# Editing an antibody Fv against excisionase

Excisionase, the target: MSEIIQIVPSEWVTEDLLVKMTGLRPGTIARARKKSWLCGREYVHMSPDSIPKENSECLYNHKAIDQWVESLKKKQPGARQ

Starting Fv, numbered sequentially along each chain: VH: QVQLQQPGTELVNPGASLKMSCKTSGYGFTYHTMHWVKQTPGQGLEWIGAIYAYTGRTSYSQKFKGKATLTTDTSSSTAYMQLSSLTSEDSAVYYCARTEKGAMYYWGQGTSVTVSS VL: QIVLTQSPSSLAVSVGEKVTLSCKSSQSLYDPKDEDNALAWYQQKSGRSPKLLLHWVDIRASGVPDRFTGSGSGTDFTLTISSVKAEDLAVYYCQQFYGTPLTFGGGTKLEIK

Backbone model:
Amino acid sequence: MSEIIQIVPSEWVTEDLLVKMTGLRPGTIARARKKSWLCGREYVHMSPDSIPKENSECLYNHKAIDQWVESLKKKQPGARQ
Amino acid sequence: QVQLQQPGTELVNPGASLKMSCKTSGYGFTYHTMHWVKQTPGQGLEWIGAIYAYTGRTSYSQKFKGKATLTTDTSSSTAYMQLSSLTSEDSAVYYCARTEKGAMYYWGQGTSVTVSS
Amino acid sequence: QIVLTQSPSSLAVSVGEKVTLSCKSSQSLYDPKDEDNALAWYQQKSGRSPKLLLHWVDIRASGVPDRFTGSGSGTDFTLTISSVKAEDLAVYYCQQFYGTPLTFGGGTKLEIK
Repeated sequence: MSEIIQIVPSEWVTEDLLVKMTGLRPGTIARARKKSWLCGREYVHMSPDSIPKENSECLYNHKAIDQWVESLKKKQPGARQ
Repeated sequence: QVQLQQPGTELVNPGASLKMSCKTSGYGFTYHTMHWVKQTPGQGLEWIGAIYAYTGRTSYSQKFKGKATLTTDTSSSTAYMQLSSLTSEDSAVYYCARTEKGAMYYWGQGTSVTVSS
Repeated sequence: QIVLTQSPSSLAVSVGEKVTLSCKSSQSLYDPKDEDNALAWYQQKSGRSPKLLLHWVDIRASGVPDRFTGSGSGTDFTLTISSVKAEDLAVYYCQQFYGTPLTFGGGTKLEIK
């Protein structure tokens, strides 16, 4: 079984890089995984050694996350649902 | 809609092996962990193990190491559990269940296994 | 492994009554990285598979009525049904996902008088 980490496409980035690219804080990222994001869409657990826990290391789709950030602008006060 | 389909009933002989399926539909098979759970009357729910299709990694309860083997086929979005060296103690309902946000959010209908004498 | 002890083992109540079910863990289920406790509750009606009610102690799964609430932290957890309906006849299980092996409580059977 080959390691997948070294083959990750450029649009899937580590948390450190996502923070630098987007300005989202680690706490915001963790809450978004729990409340807003879908595994396989905005993030994936790498978990090369075992099955993942919810706090296991992730890779992030920065393009999908940019789209999510844009959707938050529509939810500003006055935007209405 | 995520759905998990299991065969309803399996009647098998002692000493045989049984490979049961959990066919999924909907999104996310590759990136979510599939769990297997045994239920017997009076024993409640026992976790057997889990498999993460994205990496192929497994985890097993110690009780089921050597008894159960978990595999997946990502092209058909199907998880499998093989039980070896069946005895009457293996007669139970076996569920597959997929996690979402830490918990087992989606459950199969269960496969009732009867190991005949 | 983490042992979950549920109490009572069974109880019978009338429609409209408030029910409180206990789940106690042999060790803390609090994970500092998640800032939350890795505890779920399931409902299982006779002849059916378990159904997720609550995860992370108090977060209701989609479609679960708001009469089902959860509380607790560390080692002590509670499922509350604020006004029991006849359809709530089931066995209720708690389950920890703090670590492997994952474990379930022994269940509480809720009967309707």

All structures and outcomes here are computed predictions, and none has been checked by experiment.

## 1. VH p.Tyr27Met + p.Tyr52Phe + p.Gly56Val + p.Ser59Leu

VH Tyr52 hydrogen-bonds to the target's His45 backbone and lies against Ser47, Ile51 and Pro52. VH Ser59 also meets target Ile51, VH Tyr27 grazes target Leu38 and Cys39, and VH Gly56 makes no lasting contact. What happens when all four become more hydrophobic?

The variant ranks lower, so the starting Fv remains the template, the design that receives the next edits. It cannot be placed reliably on the target, and no single edit can be blamed.

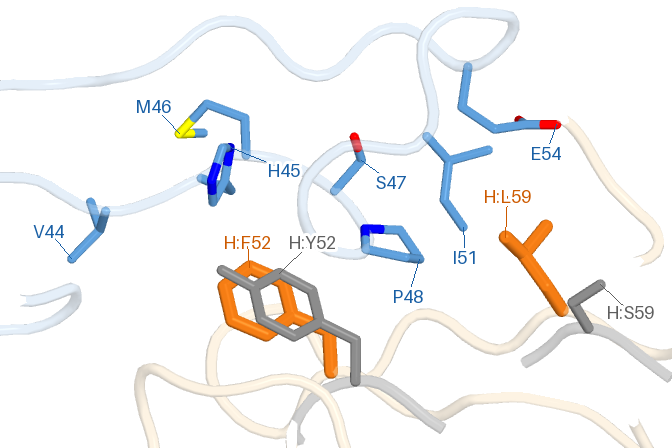
VH p.Tyr52Phe + p.Ser59Leu near target His45, Ser47 and Ile51, with old side chains gray, new ones orange and target residues blue. Dashes in these pictures mark polar contacts in a single prediction; the discussion ignores those that don't recur across predictions.

## 2. VH p.Thr55Gly + VL p.Trp56Ser

VH Thr55 skims target Met46, Ser47 and Pro48, while VL Trp56 in CDR-L2 rests against target Lys34 and Glu54. How do smaller residues fare?

The calculation disfavors them and finds no dependable binding geometry. Losing the broad indole surface is a plausible cause, though glycine could also loosen CDR-H2.

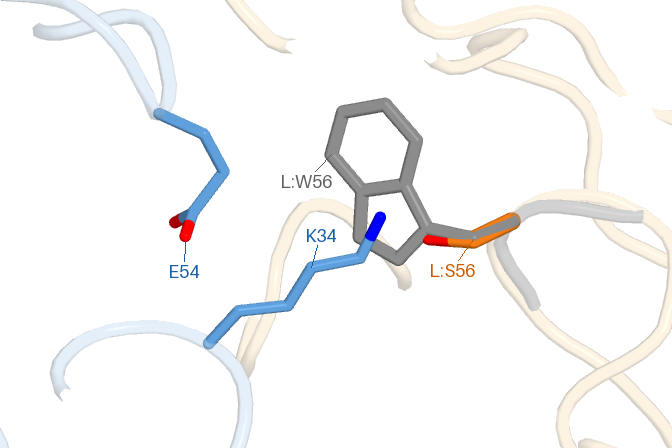
VL p.Trp56Ser, overlaid on the template's pose, beside target Lys34 and Glu54.

## 3. VH p.Ala50Tyr + p.Arg57Met + p.Lys101His + VL p.Lys33Ser

VH Arg57 hydrogen-bonds to the target backbone at Pro48, as VH Lys101 does at Arg33 and Trp37. VH Ala50 touches target Ile51, and VL Lys33 touches target Asn55. What follows from enlarging the alanine and replacing the positive charges?

The combination is predicted to be damaging, and its placement is uncertain. Tyrosine might crowd target Ile51, but its effect is not isolated.

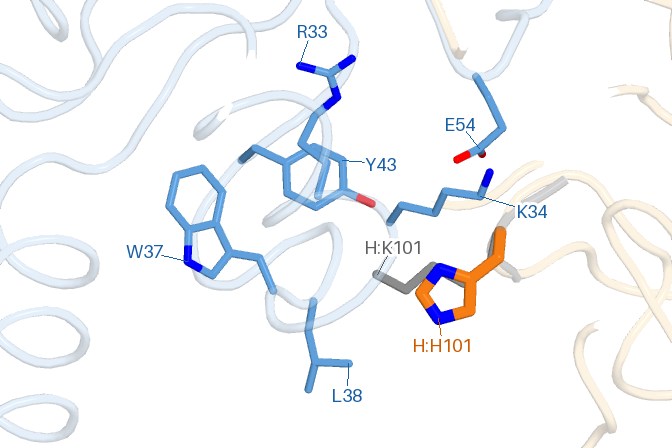
VH p.Lys101His, overlaid on the template's pose, near target Arg33, Lys34 and Trp37.

## 4. VH p.Thr55Asn

VH Thr55 only brushes the target around Ser47. What does asparagine do there?

It is predicted to be tolerated, ranking about level, and is not kept. Its amide hydrogen-bonds to the target backbone at Ser47, Pro48 and Ser50, and VH Glu100 gains contact with target Leu38 and Cys39. Losses may offset these gains: VH Thr33 and Ala50 leave target Ile51, and VH Tyr52 loses its bond to target His45.

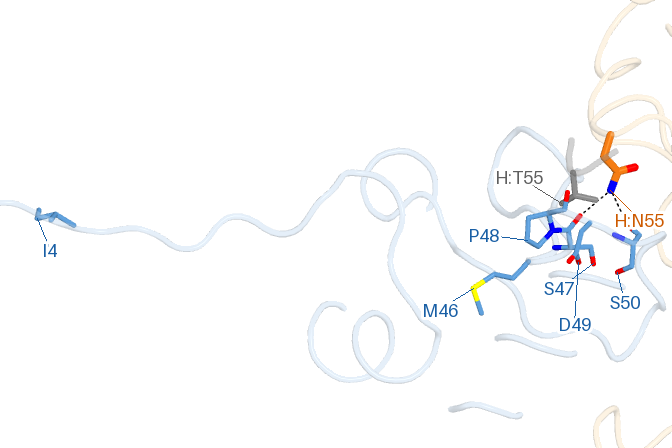
VH p.Thr55Asn beside target Ser47, Pro48, Asp49 and Ser50.

## 5. VH p.Tyr27Phe + p.Thr55Asn + p.Arg57Ala + p.Lys101His

VH Tyr27 and Thr55 make only glancing contacts, whereas VH Arg57 and Lys101 bond to the target backbone. How does asparagine fare alongside these other edits?

This variant ranks higher and becomes the template. VH Asn55 makes the same backbone bonds as before, VH Ala57 touches target Ser50, and VH His101 bonds to the backbone of target Arg33 and Lys34. VH Glu100 again engages target Leu38 and Cys39, while VH Phe27 has no stable partner. Alanine may give the asparagine room to settle, but the credit belongs to the set.

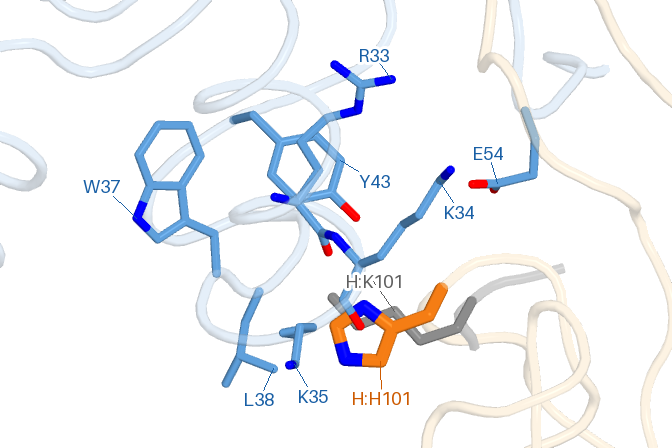
VH p.Lys101His among target Arg33, Lys34, Lys35 and Trp37.

## 6. VH p.His101Trp + VL p.His55Tyr

VH His101 in CDR-H3 holds the backbone of target Arg33 and Lys34, and the framework residue VL His55 just reaches that lysine. What do larger rings do?

The variant is expected to be a weaker binder. VH Trp101 bonds to the backbone of target Arg33 and Trp37 and touches Lys34 and Leu38, while VL Tyr55 stays peripheral. VL Ile59 loses contact with target Lys34, so the bulk may disturb nearby packing.

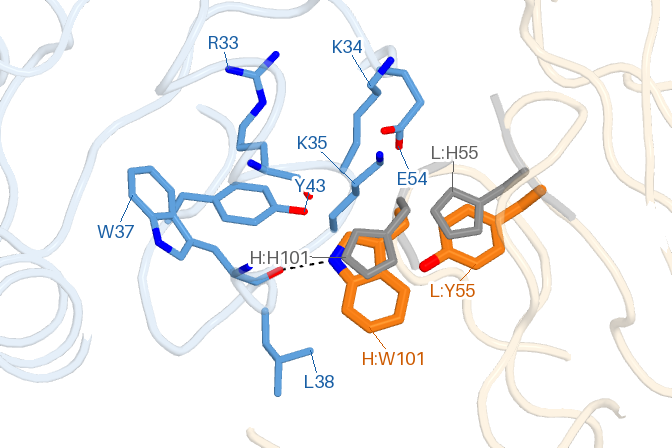
VH p.His101Trp + VL p.His55Tyr near target Arg33, Lys34, Trp37 and Leu38.

## 7. VH p.Tyr52Leu

In the template, VH Tyr52 in CDR-H2 lies against target Ile51 and Pro52. Can leucine do the same job?

This edit is disfavored, and no trustworthy pose emerges. Hydrophobicity alone seems insufficient, perhaps because leucine lacks the ring's reach and flat face.

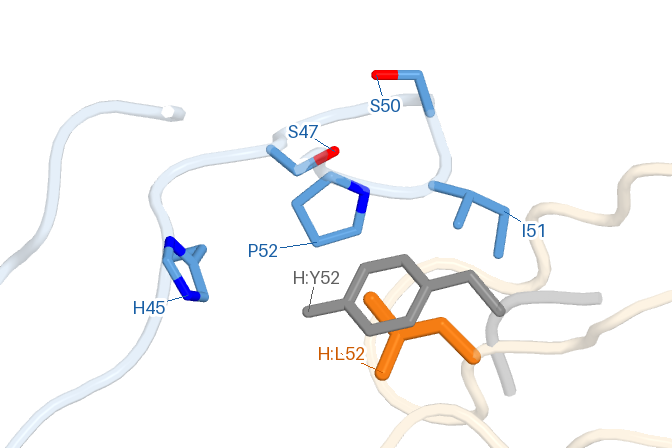
VH p.Tyr52Leu beside target His45, Ile51 and Pro52.

## 8. VH p.Tyr52Thr

What if threonine, which also carries a hydroxyl, replaces the tyrosine against target Ile51 and Pro52?

It ranks lower, again without a reliable placement. So short a side chain probably cannot cover the same surface.

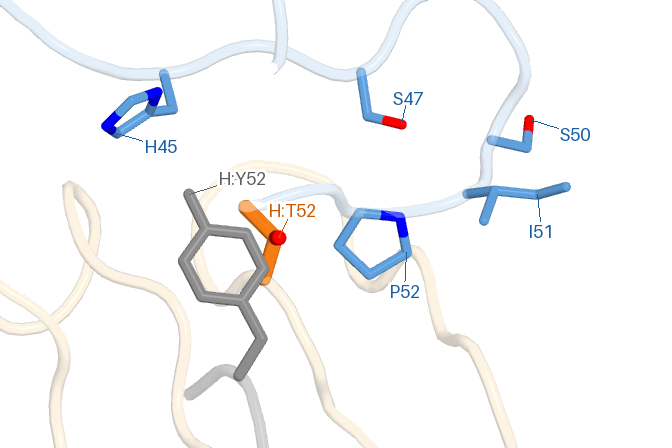
VH p.Tyr52Thr beside target Ser47, Ile51 and Pro52.

## 9. VH p.Tyr31Phe + p.Tyr52Asp + p.Glu100Pro + VL p.Asp34Ser

VH Tyr31 covers target Gly40 and Val44, VH Tyr52 covers target Ile51 and Pro52, and VH Glu100 bonds to the target's Cys39 backbone. VL Asp34 forms a salt bridge with target Arg33. What comes of editing them together?

The result is predicted to be severely damaging, with no credible pose. Aspartate beside a nonpolar patch and proline within CDR-H3 are both possible causes.

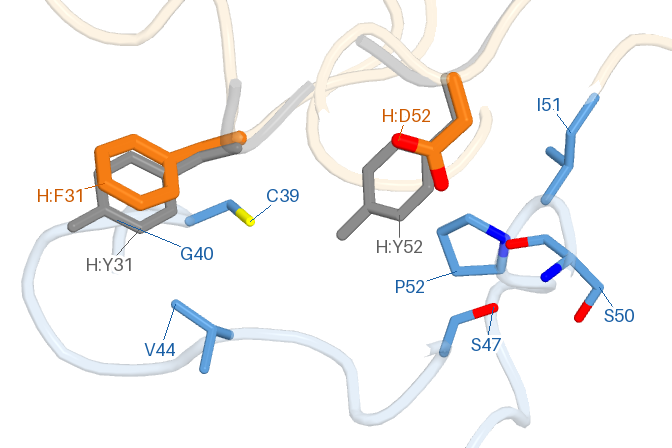
VH p.Tyr31Phe + p.Tyr52Asp, overlaid on the template's pose, near target Gly40, Val44, Ile51 and Pro52.

## 10. VH p.His32Gln + p.Asn55Thr + p.Ala57Arg + VL p.Asp34Gln

VH His32 touches target Cys39, VH Asn55 and Ala57 meet the target loop around Ser50, and VL Asp34 pairs with target Arg33. How do two glutamines and two reversions compare?

The ranking is essentially unchanged, and the template stays. VH Thr55 gives up the asparagine's bonds, but VH Arg57 and Gln32 bond to the target backbone at Pro48 and Cys39, respectively. VL Gln34 bonds to target Arg33 and the Glu54 backbone. Gains and losses may cancel.

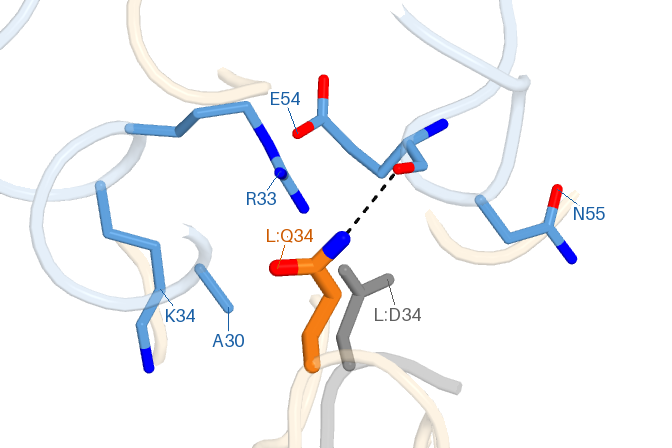
VL p.Asp34Gln near target Arg33, Lys34, Glu54 and Asn55.

## 11. VH p.Thr33Ile

VH Thr33 in CDR-H1 scarcely reaches target Ile51 and Pro52. What does isoleucine change?

The calculation strongly favors it, and this variant becomes the template. VH Ile33 now sits against both residues, and VH Phe27 gains contact with target Leu38, Gly40 and Arg41. Isoleucine keeps threonine's branching but swaps the hydroxyl for an ethyl group, which probably fills out this nonpolar contact.

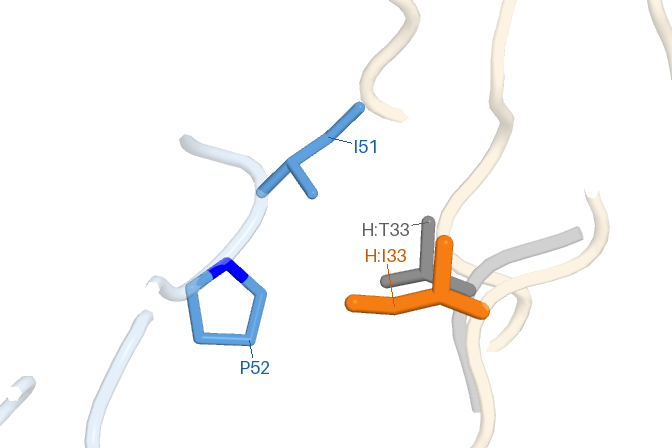
VH p.Thr33Ile beside target Ile51 and Pro52.

## 12. VH p.His32Gln

VH His32 now rests on target Cys39 and bonds to its backbone. Is glutamine equivalent?

The variant ranks lower. Glutamine keeps the hydrogen bond but loses the packing, and VH Phe27 parts from target Leu38. The histidine ring seems to contribute shape as well as polarity, a loss that other edits may have masked in variant 10.

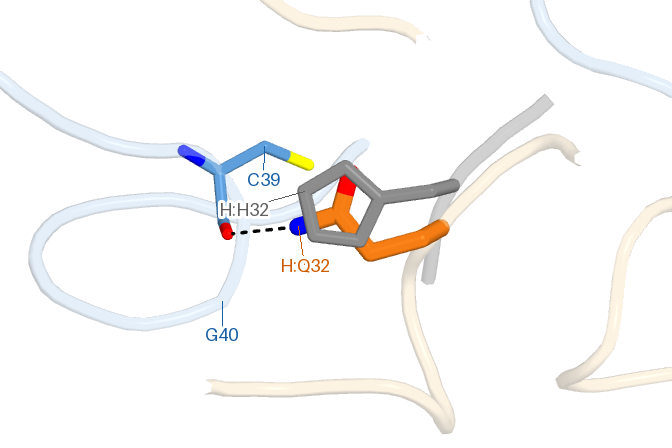
VH p.His32Gln beside target Cys39 and Gly40.

## 13. VH p.Tyr52Asp

VH Tyr52 now shares target Ile51 and Pro52 with VH Ile33. What does aspartate do as the sole edit?

A much weaker binder is expected. VH Asp52 merely grazes target Ser47, the pose shifts, and VH Phe27 loses its contacts. As with leucine and threonine, the missing ring probably matters, and a charge beside nonpolar surface may add to the cost.

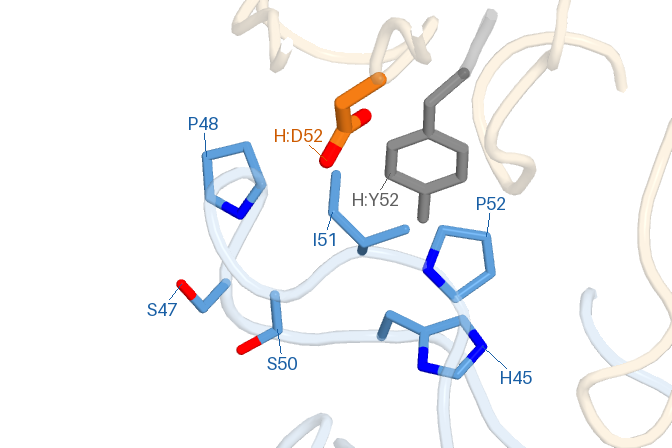
VH p.Tyr52Asp near target Ser47, Ile51 and Pro52.

## 14. VH p.Tyr31Asn

VH Tyr31 in CDR-H1 lies over target Gly40 and Val44. How does a small amide fare there?

It ranks far lower. VH Asn31 still touches both residues, although VH Phe27 loses target Arg41 and VL Asp34 loses target Asn55. The contacts do not fully explain so large a drop; a broad ring may cover the glycine's backbone better.

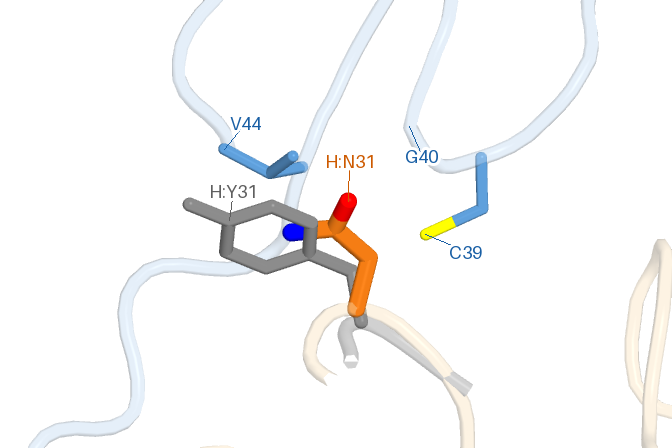
VH p.Tyr31Asn beside target Cys39, Gly40 and Val44.

## 15. VL p.Asp34Phe + p.Phe97Leu

VL Asp34 in CDR-L1 now hydrogen-bonds to target Asn55, while VL Phe97 in CDR-L3 has no persistent target contact. What happens when both change?

The pair is predicted to be advantageous and is kept. VL Phe34 spreads across target Ala30, Arg33, Lys34, Glu54 and Asn55. VL Lys33 gains a salt bridge with target Glu15 but nears the like-charged Arg33, and VH Gly102 loses its backbone bond to target Glu54. The new ring probably suits the hydrocarbon stems of the target's charged side chains, though VL Leu97, still without a lasting contact, could act indirectly.

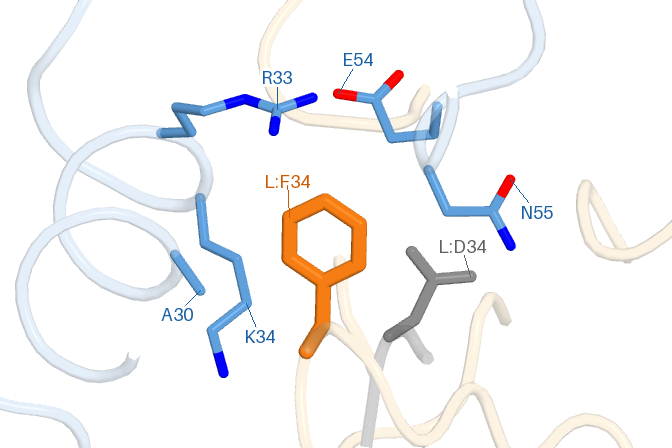
VL p.Asp34Phe among target Ala30, Arg33, Lys34, Glu54 and Asn55.

## The resulting design

The best design overall: VH: QVQLQQPGTELVNPGASLKMSCKTSGFGFTYHIMHWVKQTPGQGLEWIGAIYAYNGATSYSQKFKGKATLTTDTSSSTAYMQLSSLTSEDSAVYYCARTEHGAMYYWGQGTSVTVSS VL: QIVLTQSPSSLAVSVGEKVTLSCKSSQSLYDPKFEDNALAWYQQKSGRSPKLLLHWVDIRASGVPDRFTGSGSGTDFTLTISSVKAEDLAVYYCQQLYGTPLTFGGGTKLEIK

It carries VH p.Tyr27Phe + p.Thr33Ile + p.Thr55Asn + p.Arg57Ala + p.Lys101His and VL p.Asp34Phe + p.Phe97Leu. It ranks far higher than the starting Fv, and its interface is predicted with moderate confidence.

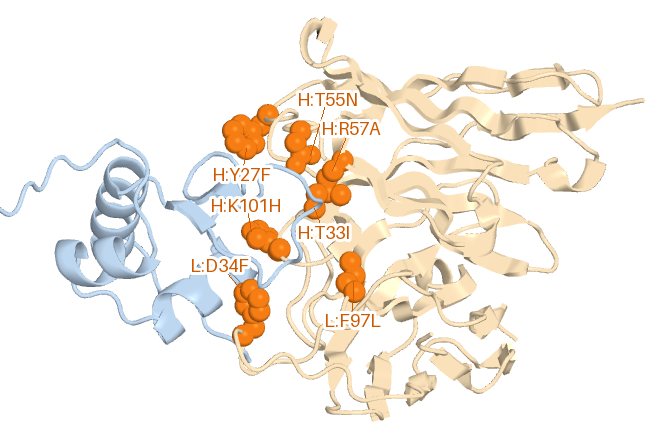
The final complex, with the target pale blue, the binder pale orange and side chains that differ from the start as orange spheres.

## What does this target want?

The predictions favor nonpolar cover for target Ile51 and Pro52, supplied by isoleucine at VH 33 and tyrosine at VH 52. They also favor keeping VH Tyr31 over target Gly40 and Val44, and VH His32 against target Cys39. Single edits support each of these choices.

Other features are favored only in combination: VH Asn55 bonding to the target's loop backbone beside a small VH Ala57, VH Phe27 near target Leu38, and VH His101 and VL Phe34 around target Lys34.

The calculation most strongly disfavors aspartate at VH 52 and asparagine at VH 31, and it also disfavors the other ringless residues tried alone at VH 52 and 32. More tentatively, it argues against shrinking VL Trp56, adding bulk at VH 50 or 101, and placing proline at VH 100.